The starting design was a helical minibinder of 82 residues, modelled against a large polyvalent protein associated domain-containing protein from unclassified Desulfobacteraceae, or possibly one domain of it.

Target: MRIDLKEQELTDNLFRVVKEKYPEIEFVKITRSPDDPSHIWINVAVPEDEDRQIELNQFAAEKEHDILLDYGYWISVIPYSVLSAPAKMISENEYAGSHRIF

Starting design: MIELKILKEAFREFLQEIRELLRGSNGDDADEIFRKVEEKFEEIKEEYEEEENEEDREAFERFRKSIRAAAPWFYEFIRRRQ

In silico complex, binder last:
């Protein structure tokens, strides 16, 4: 996977900031979204506690949004599980085109 | 020209409102929780849908992108938690 220097710096910084607040996460891999190659995924193992997952997701989303507004780079922290392959955090296109939760 | 801090704060407030809905809805029927969450997503999308200023277009597109990207996680989480 090809990552430019700024992408790498922002990706590393995002993971570090989230790991500092949620030390239980574990890095798995960096990928690009199958639906949008400009969207970088930081795949991480997340805690099983559901309230902790909500707090983690909110914090990560706030930081991701800051990065997108400030720098124009779209980088997301994505839950990944060996037992359930990245928890169905599927792309917006897949939700809009194939499955609708509401 | 909109200051980026305004959009950053709007996003934080939006996420906080969703979190409060999720915490305040313990014991509620899952369909009711989904409906309340969907209403919040529609409200913020409508509030920031009609920017007219070309200078601000890129910032609003990035903001709306983040809003759209947040929805699947919350909906999936609500479904699993109930």
């Amino acid at each position: 996977m090809r990552i430019d220097l700024k992408e790498q710096e922002l990706t590393d910084n995002l993971f570090r900031v989230v790991k500092e607040k949620y030390p239980e996460i574990e890095f798995v891999k960096i990928t690009r979204s199958p639906d949008d190659p400009s969207h970088i995924w930081i795949n991480v193992a997340v805690p099983e506690d559901e309230d902790r997952q909500i707090e983690l997701n909110q914090f990560a989303a706030e930081k991701e949004h800051d990065i997108l507004l400030d720098y124009g780079y779209w980088i997301s922290v994505i839950p990944y599980s060996v037992l359930s392959a990245p928890a169905k955090m599927i792309s917006e296109n897949e939700y809009a085109g194939s499955h609708r939760i509401f | 020209m909109i200051e980026l801090k305004i959009l950053k704060e709007a996003f934080r407030e939006f996420l906080q409102e969703i979190r409060e809905l999720l915490r305040g809805s313990n014991g509620d029927d899952a369909d009711e929780i989904f409906r309340k969450v969907e209403e919040k997503f529609e409200e913020i999308k409508e509030e920031y849908e009609e920017e007219e200023n070309e200078e601000d277009r890129e910032a609003f597109e990035r903001f709306r992108k983040s809003i759209r990207a947040a929805a699947p996680w919350f909906y999936e989480f609500i479904r699993r938690r109930q």

The binder lay along a target helix running from about E50 to D70. From the binder's first helix, L4 and L7 rested on target L69, F11 sat against A61, E62 and H65, and K8, R12, R19 and R23 formed salt bridges with acidic residues. From its third helix, R62 hydrogen-bonded to the backbone of target L68 and L69, while W73 and F77 covered the region around I54.

All structures and binding effects here were computed rather than measured, and may be mistaken. Each candidate was compared with the working design, the best one found up to that point.

## Candidate 1: R35K + S66N + R79K

The predicted effect of R35K + S66N + R79K was strongly negative. Binder S66 had packed against target H65, whereas asparagine only grazed it and its neighbours. Positions 35 and 79 had little or no target contact before or after. A larger side chain may fit poorly at 66, though that mutation was not tested alone. The starting design stayed in place.

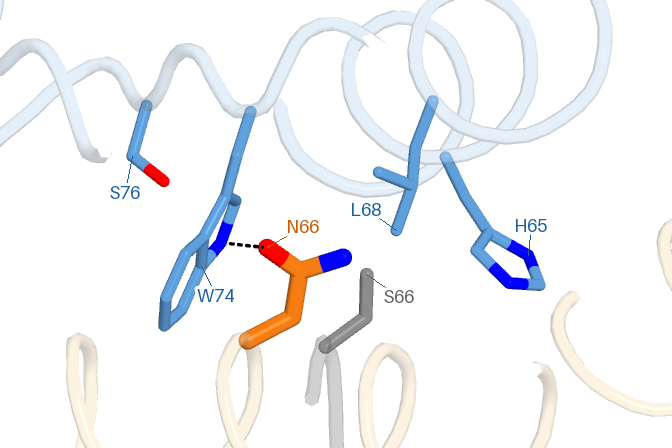
S66N near target H65, L68, W74 and S76, with the old binder laid onto the new pose, the old side chain gray, the new one orange and target residues blue. Throughout, dashed lines are the polar contacts of just the one model drawn; some don't hold up in repeat predictions, and the text doesn't count them.

## Candidate 2: F11Q + A59W + R79M

Predicted binding was greatly reduced by F11Q + A59W + R79M, and none was kept. The complex could no longer be modelled with confidence. Binder A59 and R79 had been peripheral, so the likeliest cause was replacing the F11 ring, which lay against target A61, E62 and H65, with a polar amide.

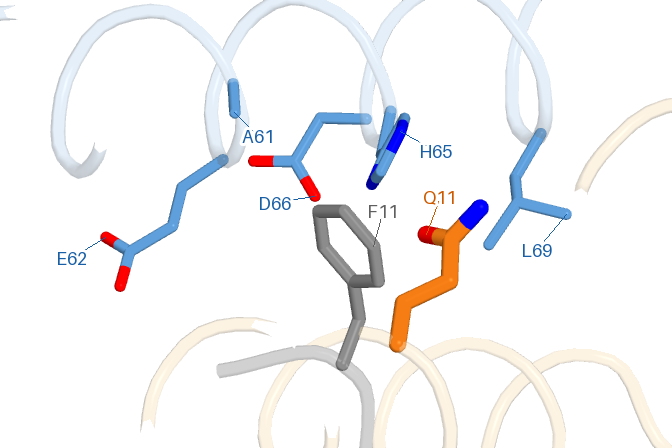
F11Q with target A61, E62, H65, D66 and L69.

## Candidate 3: L7E + F11W + R62K

L7E + F11W + R62K was predicted to weaken binding severely and was discarded. Again no reliable pose emerged. Each mutation carried a risk: glutamate put a charge where leucine had met target L69, tryptophan enlarged the ring at 11, and lysine offered fewer hydrogen-bond donors than arginine.

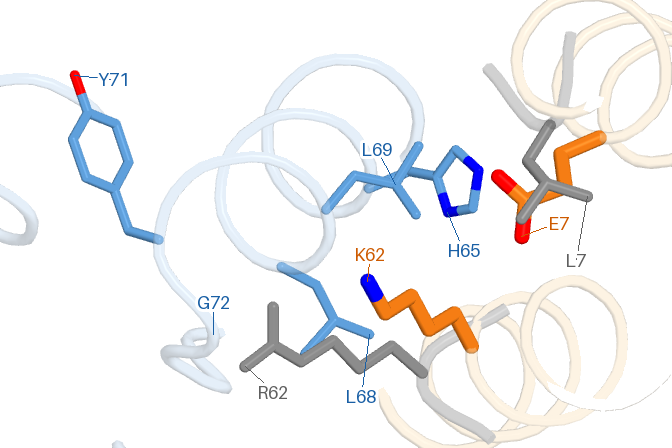
R62K and L7E with target H65, L68, L69, Y71 and G72.

## Candidate 4: R35P + R62S + F63I

With R35P + R62S + F63I, predicted binding fell sharply, so the working design was unchanged. Serine at 62 hydrogen-bonded to target H65 but gave up arginine's contacts with L68, L69 and G72. Isoleucine at 63 scarcely reached H65, where phenylalanine had packed, and the pose shifted. Proline at 35 lay away from the target but may have disturbed the binder's second helix.

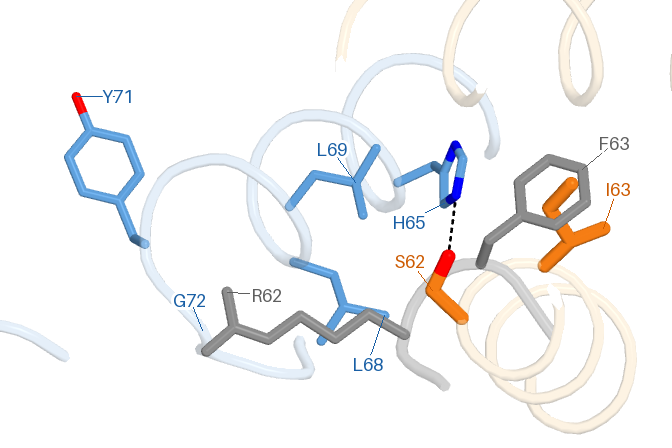
R62S and F63I with target H65, L68, L69, Y71 and G72.

## Candidate 5: P72M

P72M had a positive predicted effect and entered the working design. Proline in the binder's third helix had only brushed target Y95 and I101, while methionine packed on I90 and Y95. The longer nonpolar side chain probably helped, as may the return of a backbone amide hydrogen to the helix. The gain came despite the loss of the link between binder R19 and target E55.

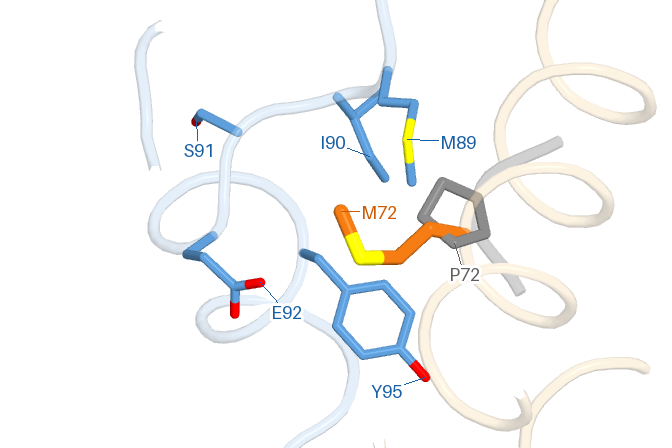
P72M with target M89, I90, S91, E92 and Y95.

## Candidate 6: R62A

R62A reduced predicted binding and was not adopted. Alanine still touched target L68 and L69, but lost the contact with G72 and the hydrogen bond to the L69 backbone. Arginine's reach and its ability to bond to carbonyls at the end of a helix seem to have been useful here.

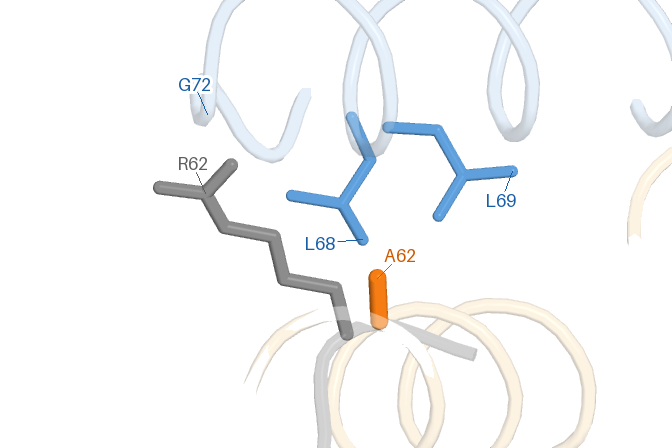
R62A with target L68, L69 and G72.

## Candidate 7: F11L + R64Y + A71H

The predicted effect was heavily negative for F11L + R64Y + A71H, which was set aside. No dependable pose was found. Binder R64 had packed on target F102 and bonded to its backbone, and A71 had been marginal. Glutamine, tryptophan and leucine at 11 had now each accompanied a lost pose, suggesting a close fit for phenylalanine, although other mutations were always present.

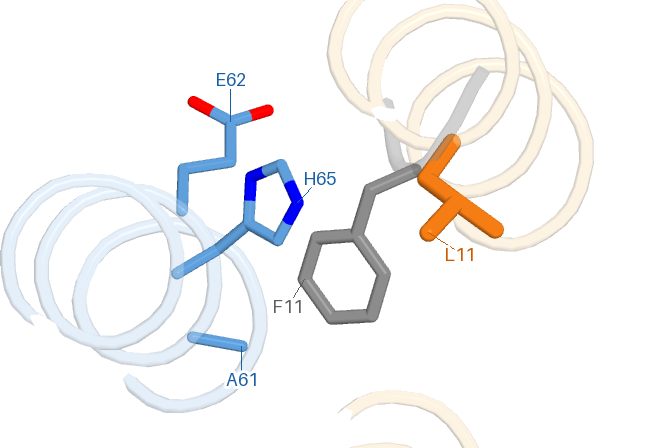
F11L with target A61, E62 and H65.

## Candidate 8: A71L

A71L left predicted binding essentially unchanged, and alanine was retained. Leucine reached target F102, but neighbouring binder M72 lost its packing on Y95. One nonpolar contact may simply have been traded for another.

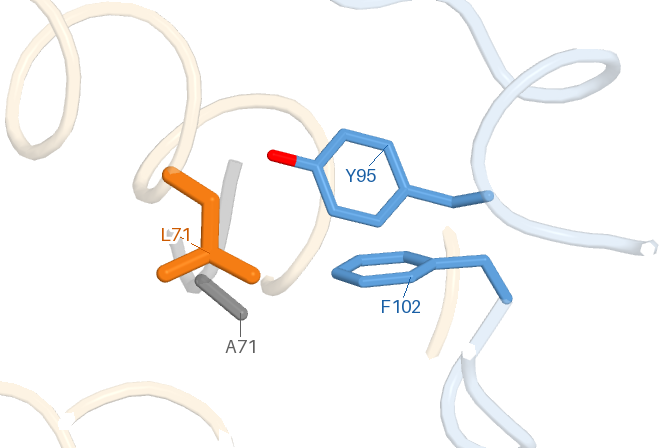
A71L with target Y95 and F102.

## Candidate 9: R68S + A71L + F77I

Predicted binding was improved by R68S + A71L + F77I, and all three were carried forward. Isoleucine at 77 kept phenylalanine's contacts with target E50 and I54 and added Q53. Serine at 68 gave up arginine's contacts with E92, Y95 and F102, and L71 made no lasting contact.

The pose shifted, bringing binder Q16 and R19 into hydrogen bonds with target Q58. A better seat on the target helix may have outweighed the losses near the target's C-terminus. A71L alone had been neutral, but the credit could not be assigned to any one mutation.

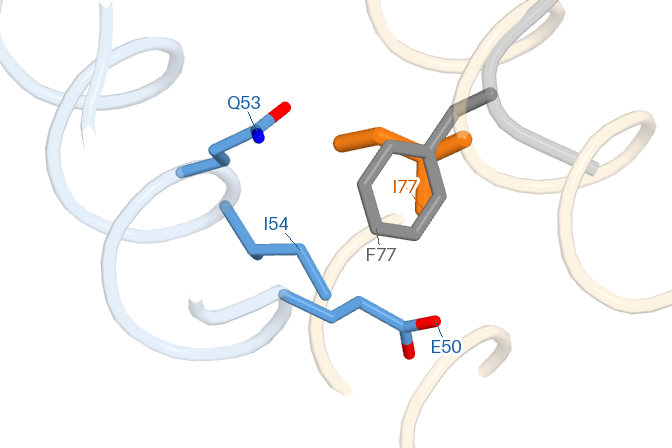
F77I with target E50, Q53 and I54.

## Candidate 10: A69P

A69P made no appreciable difference to predicted binding and was not kept. Proline packed on target S76, which alanine had only skimmed, while binder F63 lost its contact with H65. The helix apparently tolerated proline here, with gains and losses roughly balanced.

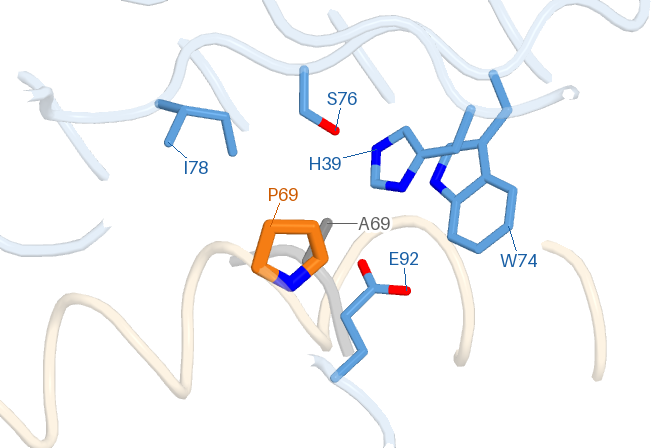
A69P with target H39, W74, S76, I78 and E92.

## Candidate 11: K8I

K8I was predicted to weaken binding greatly, so lysine stayed. It had packed on target D66 and L69 and formed a salt bridge with D70. Isoleucine packed on H65 and L69 but could not pair with an acid, and the pose shifted. This single mutation suggested that nonpolar contact was a poor substitute for a long, positively charged side chain at this site.

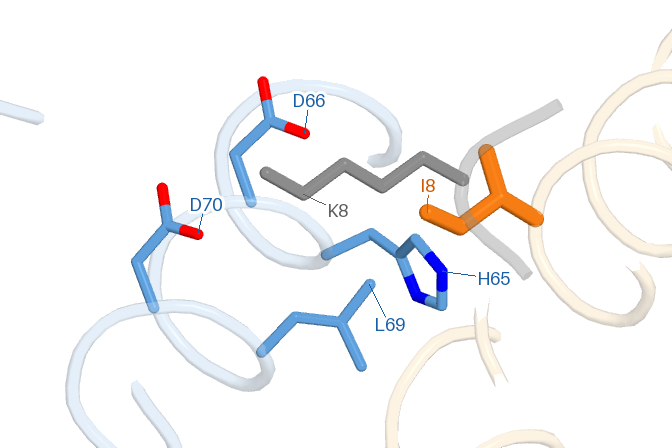
K8I with target H65, D66, L69 and D70.

## Candidate 12: A59R

With A59R, predicted binding was about the same, and the working design kept alanine. Both side chains made only glancing contact with target L69. Arginine found no acidic partner, which may explain why the extra charge brought no benefit.

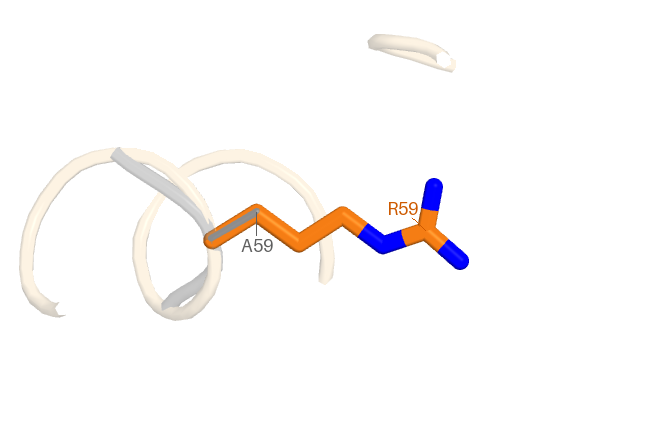
A59R, with no target residue close enough to be drawn.

## Candidate 13: K65Y + S66G + A69E

K65Y + S66G + A69E had a negative predicted effect and was dropped. Tyrosine at 65 packed on target W74, as lysine had. Glycine at 66 lost the H65 contact and may have loosened the helix. Glutamate at 69 packed on S76 but lay close to target E64, where like charges would be expected to repel.

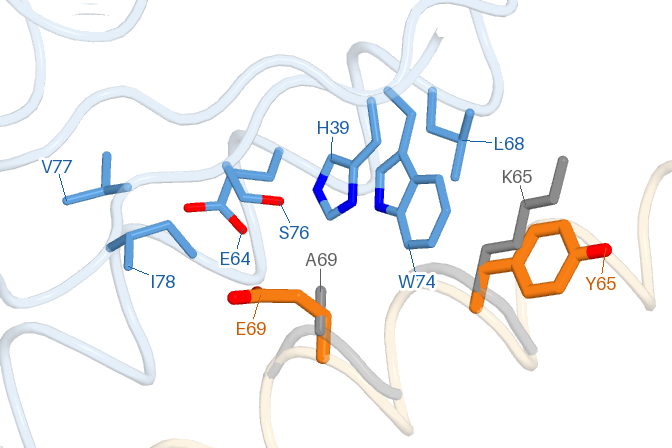
A69E and K65Y with target H39, E64, L68, W74, S76, V77 and I78.

## Candidate 14: N26R + F34Y + R80K

N26R + F34Y + R80K was predicted to strengthen binding and became the working design. Binder N26, in the loop after the first helix, had made no stable target contact. Arginine there formed salt bridges with target E50 and D51, and binder R23 also paired with D51. Position 34 remained off the interface and 80 stayed at its fringe. Matching this acidic patch was the most plausible source of the gain, though N26R was not isolated.

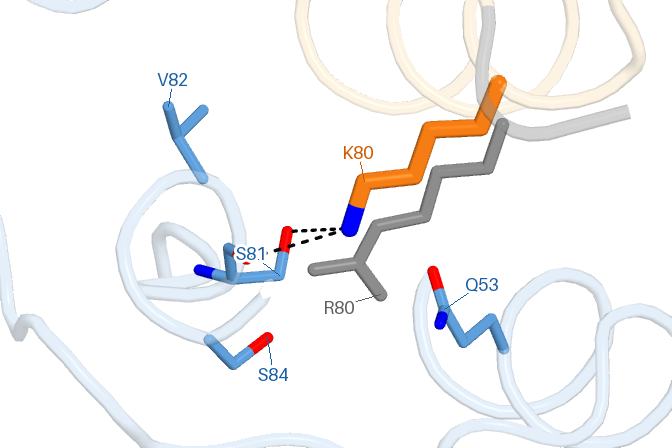
R80K with target Q53, S81, V82 and S84.

## Candidate 15: K8N + L22W + F74T

Predicted binding dropped steeply with K8N + L22W + F74T, and the candidate was rejected. Asparagine at 8 hydrogen-bonded to target H65 but lost the D70 salt bridge, and in the shifted pose binder L4 and L7 left L69. Tryptophan at 22 extended leucine's I54 contact to Q53 and N57, while threonine at 74 replaced phenylalanine's packing on I54 and N57 with a hydrogen bond to N57. The new contacts apparently could not offset the loosening of the first helix.

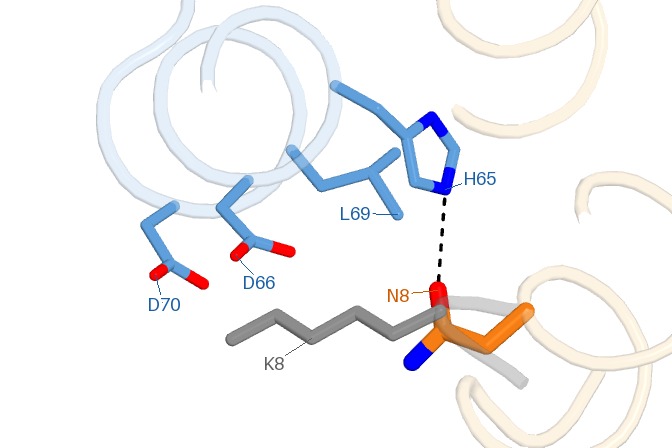
K8N with target H65, D66, L69 and D70.

## Candidate 16: K8R + K65A + M72Y

For K8R + K65A + M72Y the predicted effect was negative, and none was retained. Arginine at 8 formed salt bridges with target D66 and D70, though lysine's packing on L69 was lost. Alanine at 65 still touched W74, and tyrosine at 72 packed on I78, whereas methionine had by then settled on W41. These contacts did not clearly explain the decline.

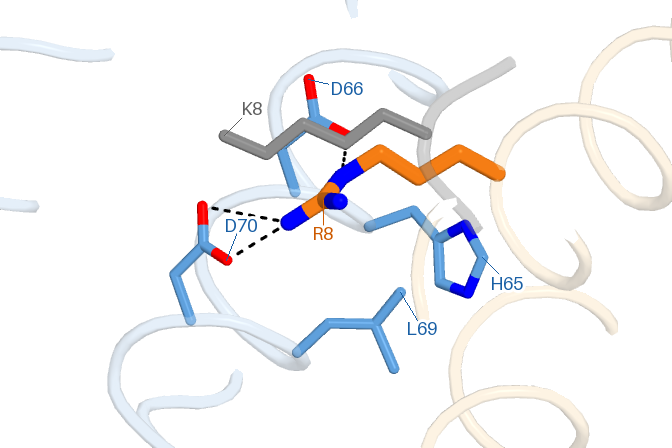
K8R with target H65, D66, L69 and D70.

## Candidate 17: R12Y + Q16Y + K80L

R12Y + Q16Y + K80L lowered predicted binding and was not taken up. Tyrosine at 12 kept the packing on target E62 and added a hydrogen bond to D66, while positions 16 and 80 contributed little either way. Elsewhere, binder L7 lost target L69, F11 lost E62, and R23 lost D51. Removing two positive charges may also have hurt against such an acidic target.

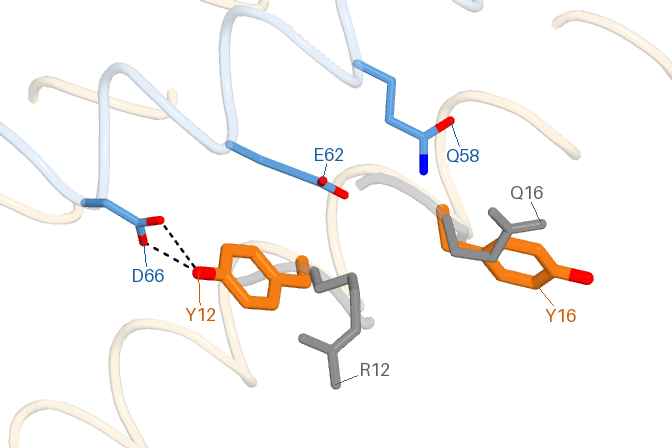
R12Y and Q16Y with target Q58, E62 and D66.

## Candidate 18: K8G + F63Y + W73Y

The predicted effect of K8G + F63Y + W73Y was markedly negative, leaving the working design as it was. Glycine at 8 lost the bridge to target D70, and binder L4 and L7 came away from L69. Tyrosine at 63 preserved the H65 contact. Tryptophan at 73 had packed among target V46, Q53, L56, N57, V77 and P79, and the smaller tyrosine missed V46, V77 and the hydrogen bond to Q53. Two anchors were probably weakened at once.

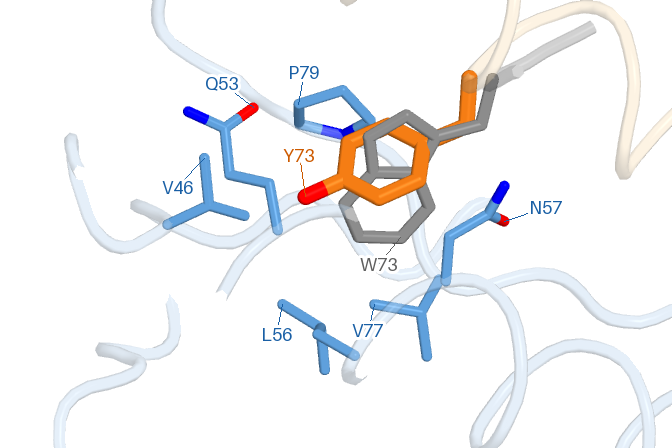
W73Y with target V46, Q53, L56, N57, V77 and P79.

## The final design and what the target favors

Candidate 14 was the best design overall, with a confidently modelled interface and far better predicted binding than the start. It carried N26R + F34Y + R68S + A71L + P72M + F77I + R80K.

Final design: MIELKILKEAFREFLQEIRELLRGSRGDDADEIYRKVEEKFEEIKEEYEEEENEEDREAFERFRKSISAALMWFYEIIRKRQ

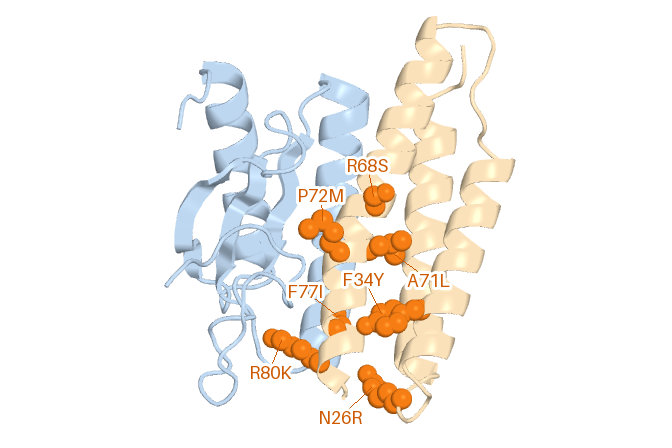
The whole final complex, with the target pale blue, the binder pale orange and side chains that differ from the start as orange spheres.

The predictions favored a binder with nonpolar packing along the target helix and positive charge at both ends of it. At one end, binder K8 paired with target D70, leucines 4 and 7 covered L69, and R62 lay against L68 and L69. In the middle, phenylalanine at 11 fitted against A61, E62 and H65, with F63 and a small serine at 66 also meeting H65. At the other end, binder W73 filled a largely nonpolar site, L22, F74 and I77 surrounded target I54, and arginines at 23 and 26 met the acidic E50 and D51 patch. Methionine was preferred to proline at binder position 72.

Single mutations supported K8, R62 and M72 most directly, while the other preferences were inferred from combined mutations or from contacts alone. The predictions argued against removing the charge at 8, shortening 62, replacing F11, shrinking W73 or placing an acid near target E64. Added bulk at fringe positions such as 59 and 71 brought no predicted gain on its own.